# Substitutions in an antibody Fv against YPT35

The target was the endosomal/vacuolar adapter protein YPT35 from Sordariomycetes.

Target sequence: MNIRKRYSEFDEFRRRLVQTFPGFEAAVPALPAKSVISKFRPRFLEKRRAGLQYFLNCIMLNPEFSGSPVLKDFLFN

Starting Fv, with heavy (HC) and light (LC) chains each numbered sequentially: VH: EVQLQQSGTVLARPGTSVKMSCKASGYTLTSNYLHWVKQRPGQGLEWIGSIFPYKDRINYKQKFKGKAKLTAVTSASTAYMEVNSLTNEDSAVYYCTRWDPRTLISYWGQGTLVTVSA VL: DIQMTQTTSSLSASLGDRVTIGCRASQDMIILLNWYQQKPDGAVRLLIYYRSLLASGVPSRFSGSGSGTHFSLTISNLEQEDIGTYFCHQFSFVMTTFGSGTKLEIK

Predicted complex (target, then binder):
């Protein structure tokens, strides 16, 4: 699945997810750093993209989160 | 400072059962799956099953269904595994382990050695 | 059931060498692939997660690559402390499968 979401949308989604499932924050990955653009921009963007893919895949594979309205709203809106 | 502390070595006779424990410290036991892994001497790591302590969600590798029983007492932050009908093939080190996707740390207990002999 | 195969069961290398350990999945499925190191004393440590991301506190001489059914762990500039057994590991939150392991000895 190719997700076209901005970093800020991931940030808001993570906040909503943690608020919806209090006590489950340890199961929700951190977002990759929102770093200042470096001279090696393509490598930085690839690492950030991999980190966001990891974040989303962990949530989608966890049964506690995979059926949640918060996730469905993020994916399909 | 999250730690998984496992119960001590067990010497057991064939045909009996053993119940071993895995106590979590440094966090409230609730938010992720805890896994059990078997390792016979000189062999690789073999997944047994997983338990989600807050809910009755338990998964077993097919060969361990009916052989291993996973339980937990969330108020004591302790998970248990019982292995029944012991044979020499059950002699192994058993680990409890937890992957924490937030901190990117894989927590492993120190292992419980079970030796089955007549 | 998914099987993870490491065809090299053991290898021996010299300090400073570069080694590559392979791992093959029986099915084209792997989303969360990890690499673990087990020290001779039994301690297990995560090295690589999500195929190529370096785990916290792990030296940069470790790297992971691969996709589909073929994955590899590369260790550059081998050090004495790298002695141990290396496992690939496919992960989902409810179940996992470990590779057969590759024992690394240093001469």
């Amino acid at each position: 699945m190719n997700i076209r979401k901005r970093y800020s949308e991931f940030d808001e989604f993570r906040r909503r997810l943690v608020q919806t499932f209090p006590g489950f924050e340890a199961a929700v990955p951190a977002l990759p750093a929102k770093s200042v653009i470096s001279k090696f921009r393509p490598r930085f963007l690839e690492k950030r993209r991999a980190g966001l893919q990891y974040f989303l895949n962990c949530i989608m594979l966890n049964p506690e989160f995979s059926g949640s309205p918060v996730l469905k709203d993020f994916l399909f809106n | 400072e999250v730690q998984l502390q496992q119960s001590g070595t067990v010497l057991a006779r064939p045909g009996t059962s053993v119940k071993m424990s895995c106590k979590a410290s440094g966090y409230t036991l609730t938010s992720n799956y805890l896994h059990w892994v078997k390792q016979r001497p000189g062999q690789g790591l073999e997944w047994i099953g997983s338990i989600f302590p807050y809910k009755d969600r338990i998964n077993y590798k097919q060969k361990f269904k009916g052989k291993a029983k996973l339980t937990a007492v969330t108020s004591a932050s302790t998970a248990y595994m019982e292995v029944n009908s012991l044979t020499n093939e059950d002699s192994a080190v058993y680990y409890c382990t937890r992957w924490d996707p937030r901190t990117l740390i894989s927590y492993w207990g120190q292992g419980t050695l079970v030796t089955v002999s007549a | 059931d998914i099987q993870m195969t490491q065809t090299t069961s053991s290898l021996s290398a010299s300090l400073g060498d570069r080694v590559t350990i392979g791992c093959r999945a029986s099915q084209d499925m792997i989303i969360l692939l990890n690499w673990y190191q087990q020290k001779p004393d039994g301690a297990v440590r995560l090295l690589i997660y999500y195929r190529s991301l370096l785990a916290s506190g792990v030296p940069s001489r470790f790297s992971g690559s691969g996709s589909g059914t073929h994955f590899s762990l590369t260790i550059s500039n081998l050090e004495q402390e790298d002695i141990g057994t290396y496992f690939c590991h496919q992960f989902s939150f409810v179940m996992t499968t470990f590779g057969s392991g590759t024992k690394l000895e240093i001469k």

All structures and binding changes were computed, not measured at the bench.

## HC R102K

HC Arg102, in CDR-H3, lay against target Glu25 and Ala26. The predicted interaction benefited from lysine, and this mutant became the baseline. Lys102 kept both contacts, adding a salt bridge to Glu25 and a main-chain hydrogen bond with Ala26. These gains probably outweighed the like charge of nearby target Arg14.

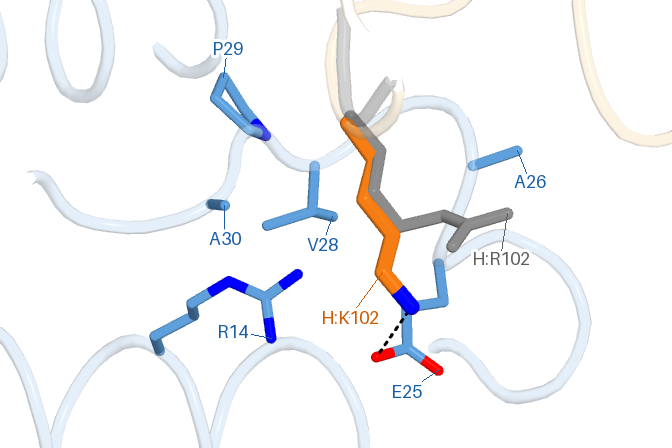
HC R102K, with the old side chain gray, the new one orange and target residues, including Arg14, Glu25 and Ala26, blue. Only one of the repeated predictions is pictured each time, with dashes for its possible hydrogen bonds; the description keeps to bonds found in a majority of the models.

## HC P101D

The neighbouring HC Pro101 rested on target Ala27 and Pro29. With aspartate, the computed binding outlook was negative, so proline stayed. The complex could not be modelled reliably, but a charge may have been unwelcome beside those nonpolar residues.

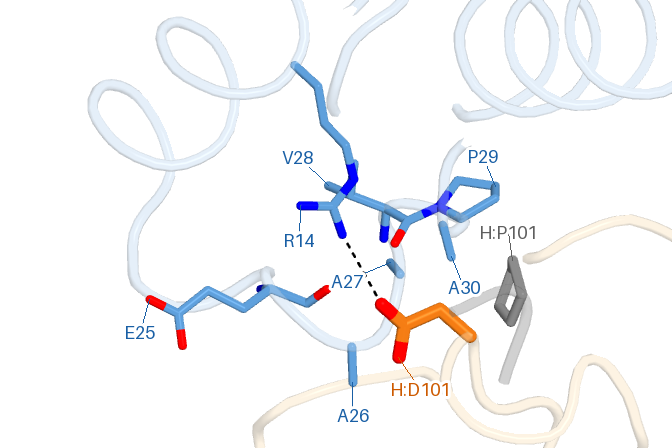
HC P101D beside target Ala27, Pro29 and their neighbours.

## HC S31Y + R57Y + P101S + L104G

HC Ser31 in CDR-H1 grazed target Gly23, Phe24 and Ala27, and HC Arg57 in CDR-H2 formed a salt bridge with target Glu64. In CDR-H3, Pro101 met target Ala27 and Pro29, and Leu104 met target Tyr54.

According to the prediction, this mutant bound worse than the baseline, and it was dropped. No dependable pose emerged. Losing the salt bridge or loosening CDR-H3 could have hurt, but no single substitution could be blamed.

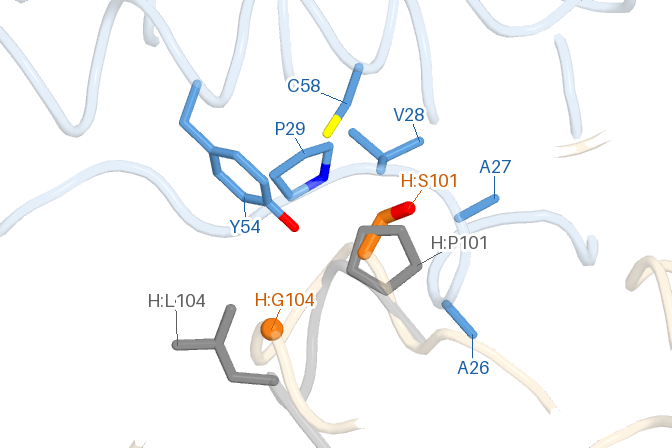
HC P101S + L104G, with target Ala27, Pro29 and Tyr54 among the residues drawn.

## LC F93L

LC Phe93, in CDR-L3, contacted target Cys58, Leu61 and Asn62. Predicted affinity went down with leucine, and the baseline stood. The mutant's placement was uncertain; perhaps the smaller side chain could not cover the surface that the ring had.

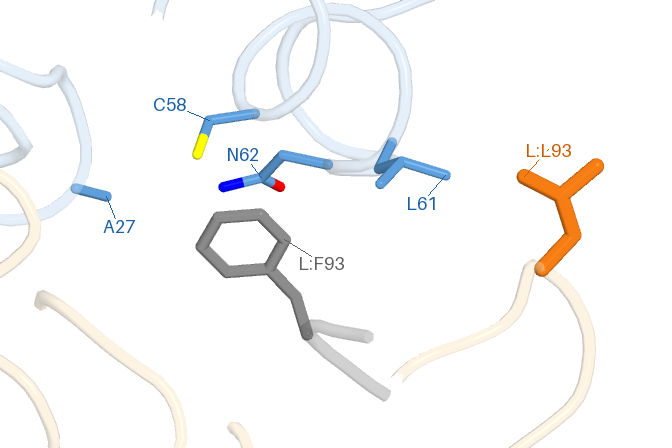
LC F93L laid onto the earlier pose, near target Ala27, Cys58, Leu61 and Asn62.

## HC S31R

HC Ser31, which only brushed target Gly23, Phe24 and Ala27, was now changed alone. With arginine, engagement was expected to be enhanced, and the substitution joined R102K in the baseline. Arg31 lay against Gly23 and Phe24 without forming a salt bridge, suggesting that its reach mattered more than its charge.

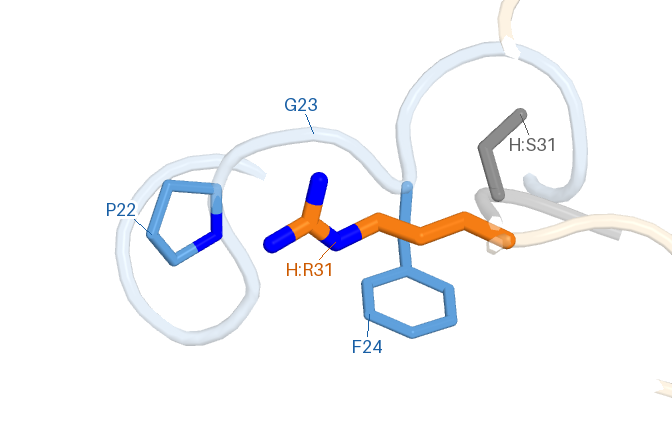
HC S31R beside target Pro22, Gly23 and Phe24.

## HC Y54R

HC Tyr54, in CDR-H2, leaned on target Phe24. The modelled interaction suffered with arginine, so tyrosine was retained. Arg54 found no consistent partner, although HC Tyr33 gained contact with target Pro63. Losing the packing between two aromatic rings was the likely cost.

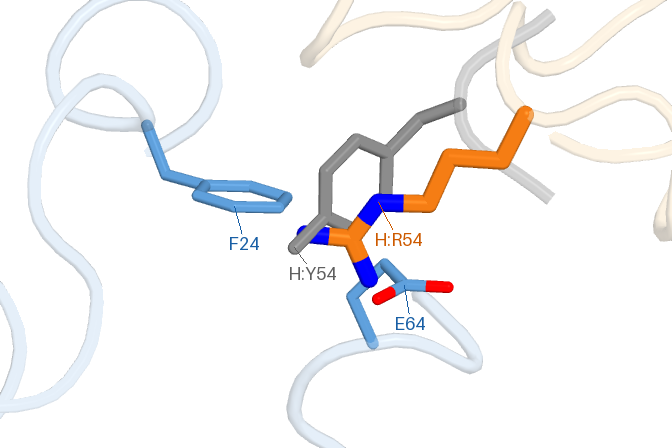
HC Y54R with target Phe24 and Glu64.

## HC Y33V

HC Tyr33, in CDR-H1, made only glancing contact with target Asn62 and Pro63 in the baseline. The predicted outlook for valine was strongly negative, and it was discarded. No reliable pose was found, and such light contacts did not explain so large a loss. The ring may have supported the surrounding loops.

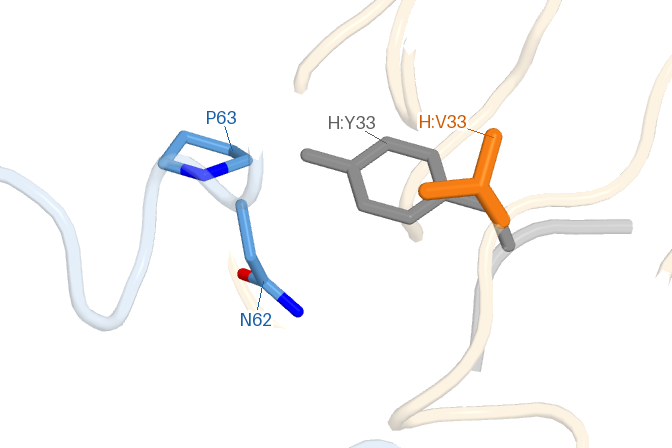
HC Y33V near target Asn62 and Pro63.

## HC W99M + HC P101N + LC I31L + LC F91Q

In CDR-H3, Trp99 skimmed target Tyr54, while Pro101 sat on target Ala27 and Pro29. LC Ile31 in CDR-L1 touched target Asn57 and Leu61, and LC Phe91 in CDR-L3 just reached that same leucine. The mutant was predicted to bind far better than the baseline, and all four substitutions were carried forward.

The Fv shifted on the target. HC Asn101 met target Ala30 through packing and a main-chain hydrogen bond, while LC Gln91 lay against target Tyr54 and hydrogen-bonded to it. HC Met99 only grazed target Ala26, and LC Leu31 had no steady partner. HC Tyr33, Tyr54 and Lys55 picked up target Ala27, Gly23 and Phe24, respectively, whereas HC Arg31 lost its packing and HC Phe52 left target Glu64. The new hydrogen bonds and altered seating plausibly helped, but individual contributions could not be separated.

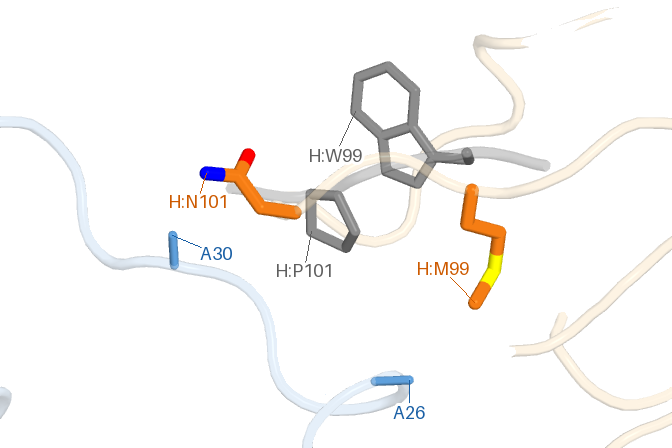
HC P101N + W99M near target Ala26 and Ala30, with the old binder laid onto the new pose.

## LC L53F

LC Leu53, in CDR-L2, sat against target Ala50. Computed affinity fell sharply with phenylalanine, so leucine stayed. The ring reached target Lys47, Ala50 and Gly51, but the pose moved, breaking the hydrogen bonds from HC Asn101, HC Thr103 and LC Tyr50 to target Ala30, Tyr54 and Asn57, respectively. Extra bulk against the helix probably pushed the Fv out of register.

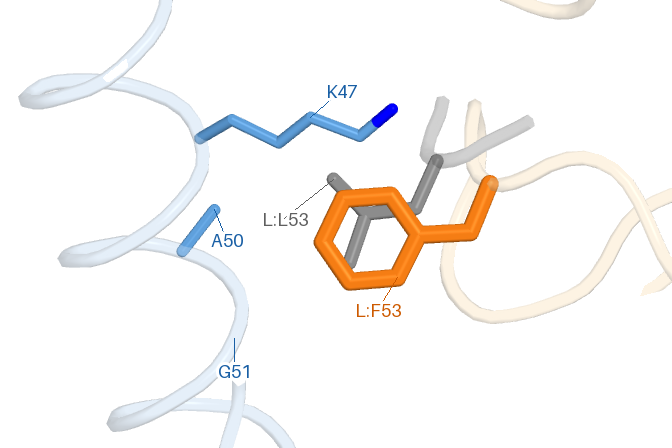
LC L53F beside target Lys47, Ala50 and Gly51.

## LC L32Y

LC Leu32, in CDR-L1, nestled among target Tyr54, Cys58 and Leu61. Tyrosine was expected to impair engagement severely and was not kept. It preserved those contacts and added hydrogen bonds to the backbone of target Asn57 and Cys58, yet LC Gln91 lost both its bond and its packing with target Tyr54. The larger ring may have crowded out a more valuable interaction.

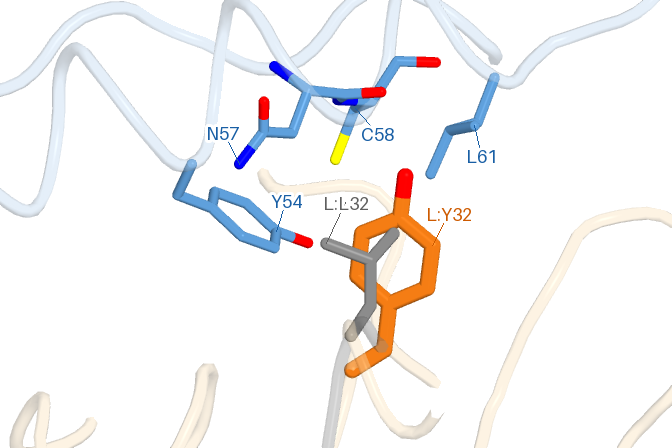
LC L32Y with target Tyr54, Asn57, Cys58 and Leu61.

## LC Y49G

LC Tyr49, a framework residue, also flanked target Tyr54. The predicted interaction suffered badly with glycine, leaving the baseline unchanged. There was no trustworthy pose to inspect, but removing the side chain presumably took away one wall around the target's ring.

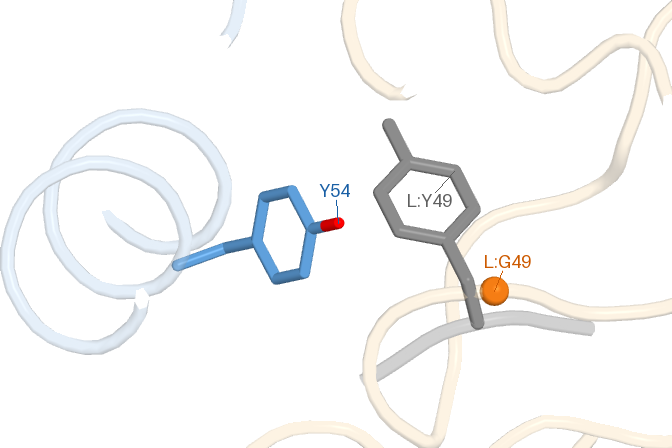
LC Y49G laid onto the earlier pose, beside target Tyr54.

## LC Y50P

LC Tyr50, in CDR-L2, lay across target Gln53 and Tyr54 and hydrogen-bonded to target Asn57. The computed outlook for proline was very poor, and it was rejected. The binding geometry remained unresolved. Proline offers neither an aromatic face nor a hydroxyl, and it may also have distorted the loop.

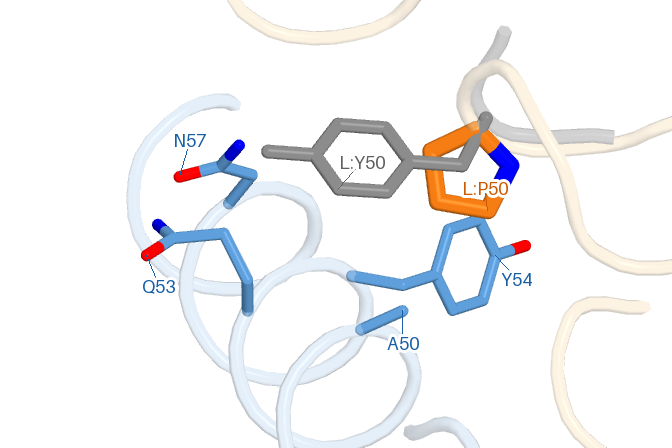
LC Y50P near target Ala50, Gln53, Tyr54 and Asn57.

## HC Y33W

In the baseline's shifted pose, HC Tyr33 rested on target Ala26 and Ala27. The prediction had the tryptophan mutant binding worse, so tyrosine remained. Trp33 contacted target Pro63 and bonded to the backbone of target Leu61, but the Fv moved and CDR-H2 lost packing against target Gly23 and Phe24. Together with the valine result, this suggested that tyrosine's size suited the position.

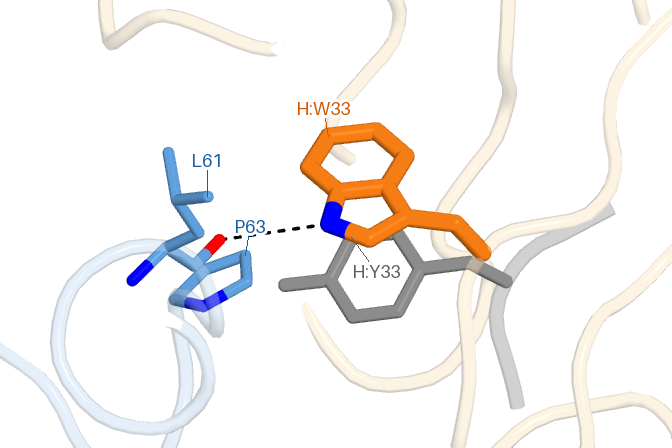
HC Y33W near target Leu61 and Pro63, with the old binder laid onto the new pose.

## HC N32V

HC Asn32, in CDR-H1, scarcely reached target Ala26. Predicted affinity dropped steeply with valine, and the baseline held. Val32 made no stable target contact, and LC Gln91 lost its packing with target Tyr54. The contacts hardly accounted for the size of the effect; asparagine may have helped shape its loop.

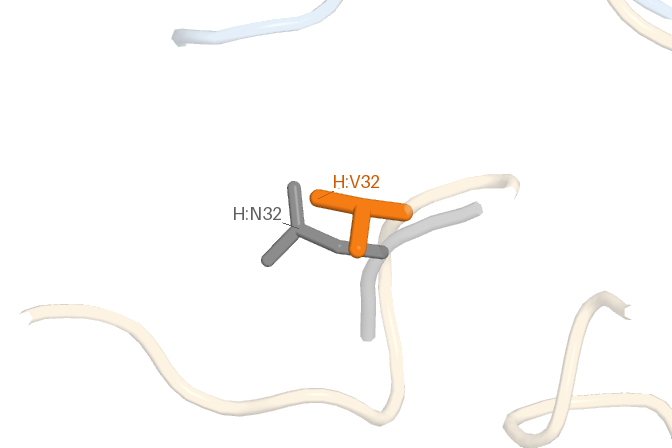
HC N32V, with the old binder laid onto the new pose and no target residue close enough to draw.

## LC Y50F

This substitution removed only the hydroxyl from LC Tyr50, which bonded to target Asn57 and covered target Gln53 and Tyr54. Engagement was predicted to be greatly impaired, and tyrosine stayed. Phe50 kept the packing and added target Ala50, but the hydrogen bond vanished and the pose shifted, rearranging HC contacts. As proline had also lacked it, the hydroxyl seemed to help position the Fv.

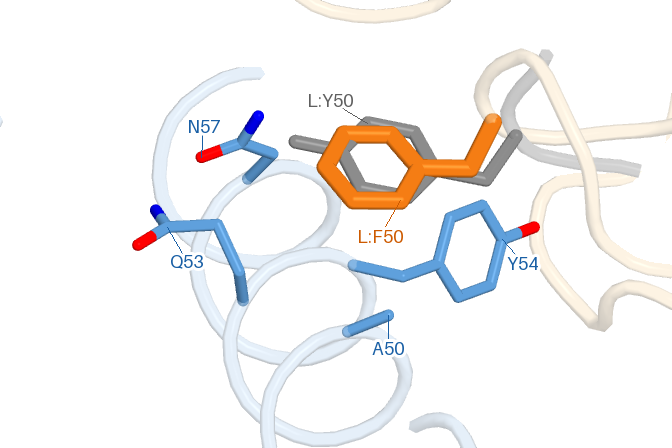
LC Y50F with target Ala50, Gln53, Tyr54 and Asn57.

## HC L104M

HC Leu104, in CDR-H3, pressed against target Tyr54. The modelled interaction suffered with methionine, which was not adopted. Met104 still touched that ring, but the Fv moved: HC Arg31 engaged target Pro22, Gly23 and Phe24, while HC Tyr33, Tyr54 and Lys55 lost contacts. Branched leucine perhaps held the pose better than flexible methionine.

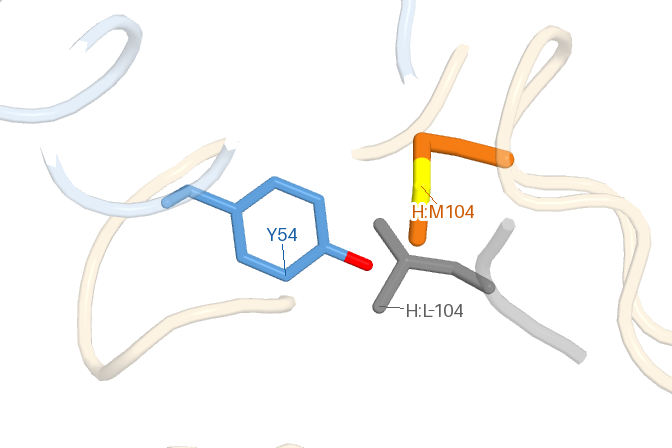
HC L104M beside target Tyr54.

## The final design and what the target favored

The best design combined HC S31R + W99M + P101N + R102K with LC I31L + F91Q. It had a confidently modelled interface and was predicted to bind far better than the starting Fv.

Final sequences: VH: EVQLQQSGTVLARPGTSVKMSCKASGYTLTRNYLHWVKQRPGQGLEWIGSIFPYKDRINYKQKFKGKAKLTAVTSASTAYMEVNSLTNEDSAVYYCTRMDNKTLISYWGQGTLVTVSA VL: DIQMTQTTSSLSASLGDRVTIGCRASQDMILLLNWYQQKPDGAVRLLIYYRSLLASGVPSRFSGSGSGTHFSLTISNLEQEDIGTYFCHQQSFVMTTFGSGTKLEIK

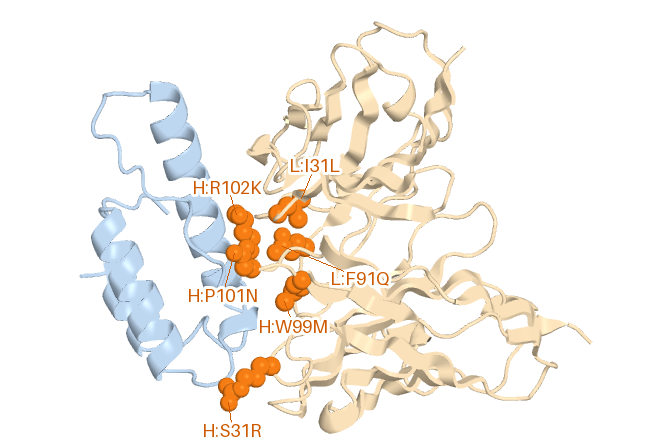
The final complex, with the target pale blue, the binder pale orange and side chains that differ from the start as orange spheres.

The predictions favored surrounding target Tyr54 with both packing and hydrogen bonds. HC Leu104 and LC Leu32, Tyr49 and Tyr50 supplied nonpolar surface, while LC Gln91, HC Thr103 and the backbone of HC Lys102 supplied polar partners. Along the same helix, they favored tyrosine at LC 50 to bond with target Asn57, and leucine over aromatic residues at LC 32 and 53.

Against the target's 22–30 stretch and 62–64 loop, the preferred side chains were the rings of HC Tyr33, HC Tyr54 and LC Phe93. The best model also placed neutral HC Asn101 against target Ala30 and positive HC Arg57 against target Glu64. The early contacts of HC Arg31 and Lys102 did not persist, so their final value was uncertain.

The predictions argued against aspartate at HC 101, valine at HC 32, methionine at HC 104, stripping interface rings, and adding bulk that gained local contacts at the expense of existing ones elsewhere.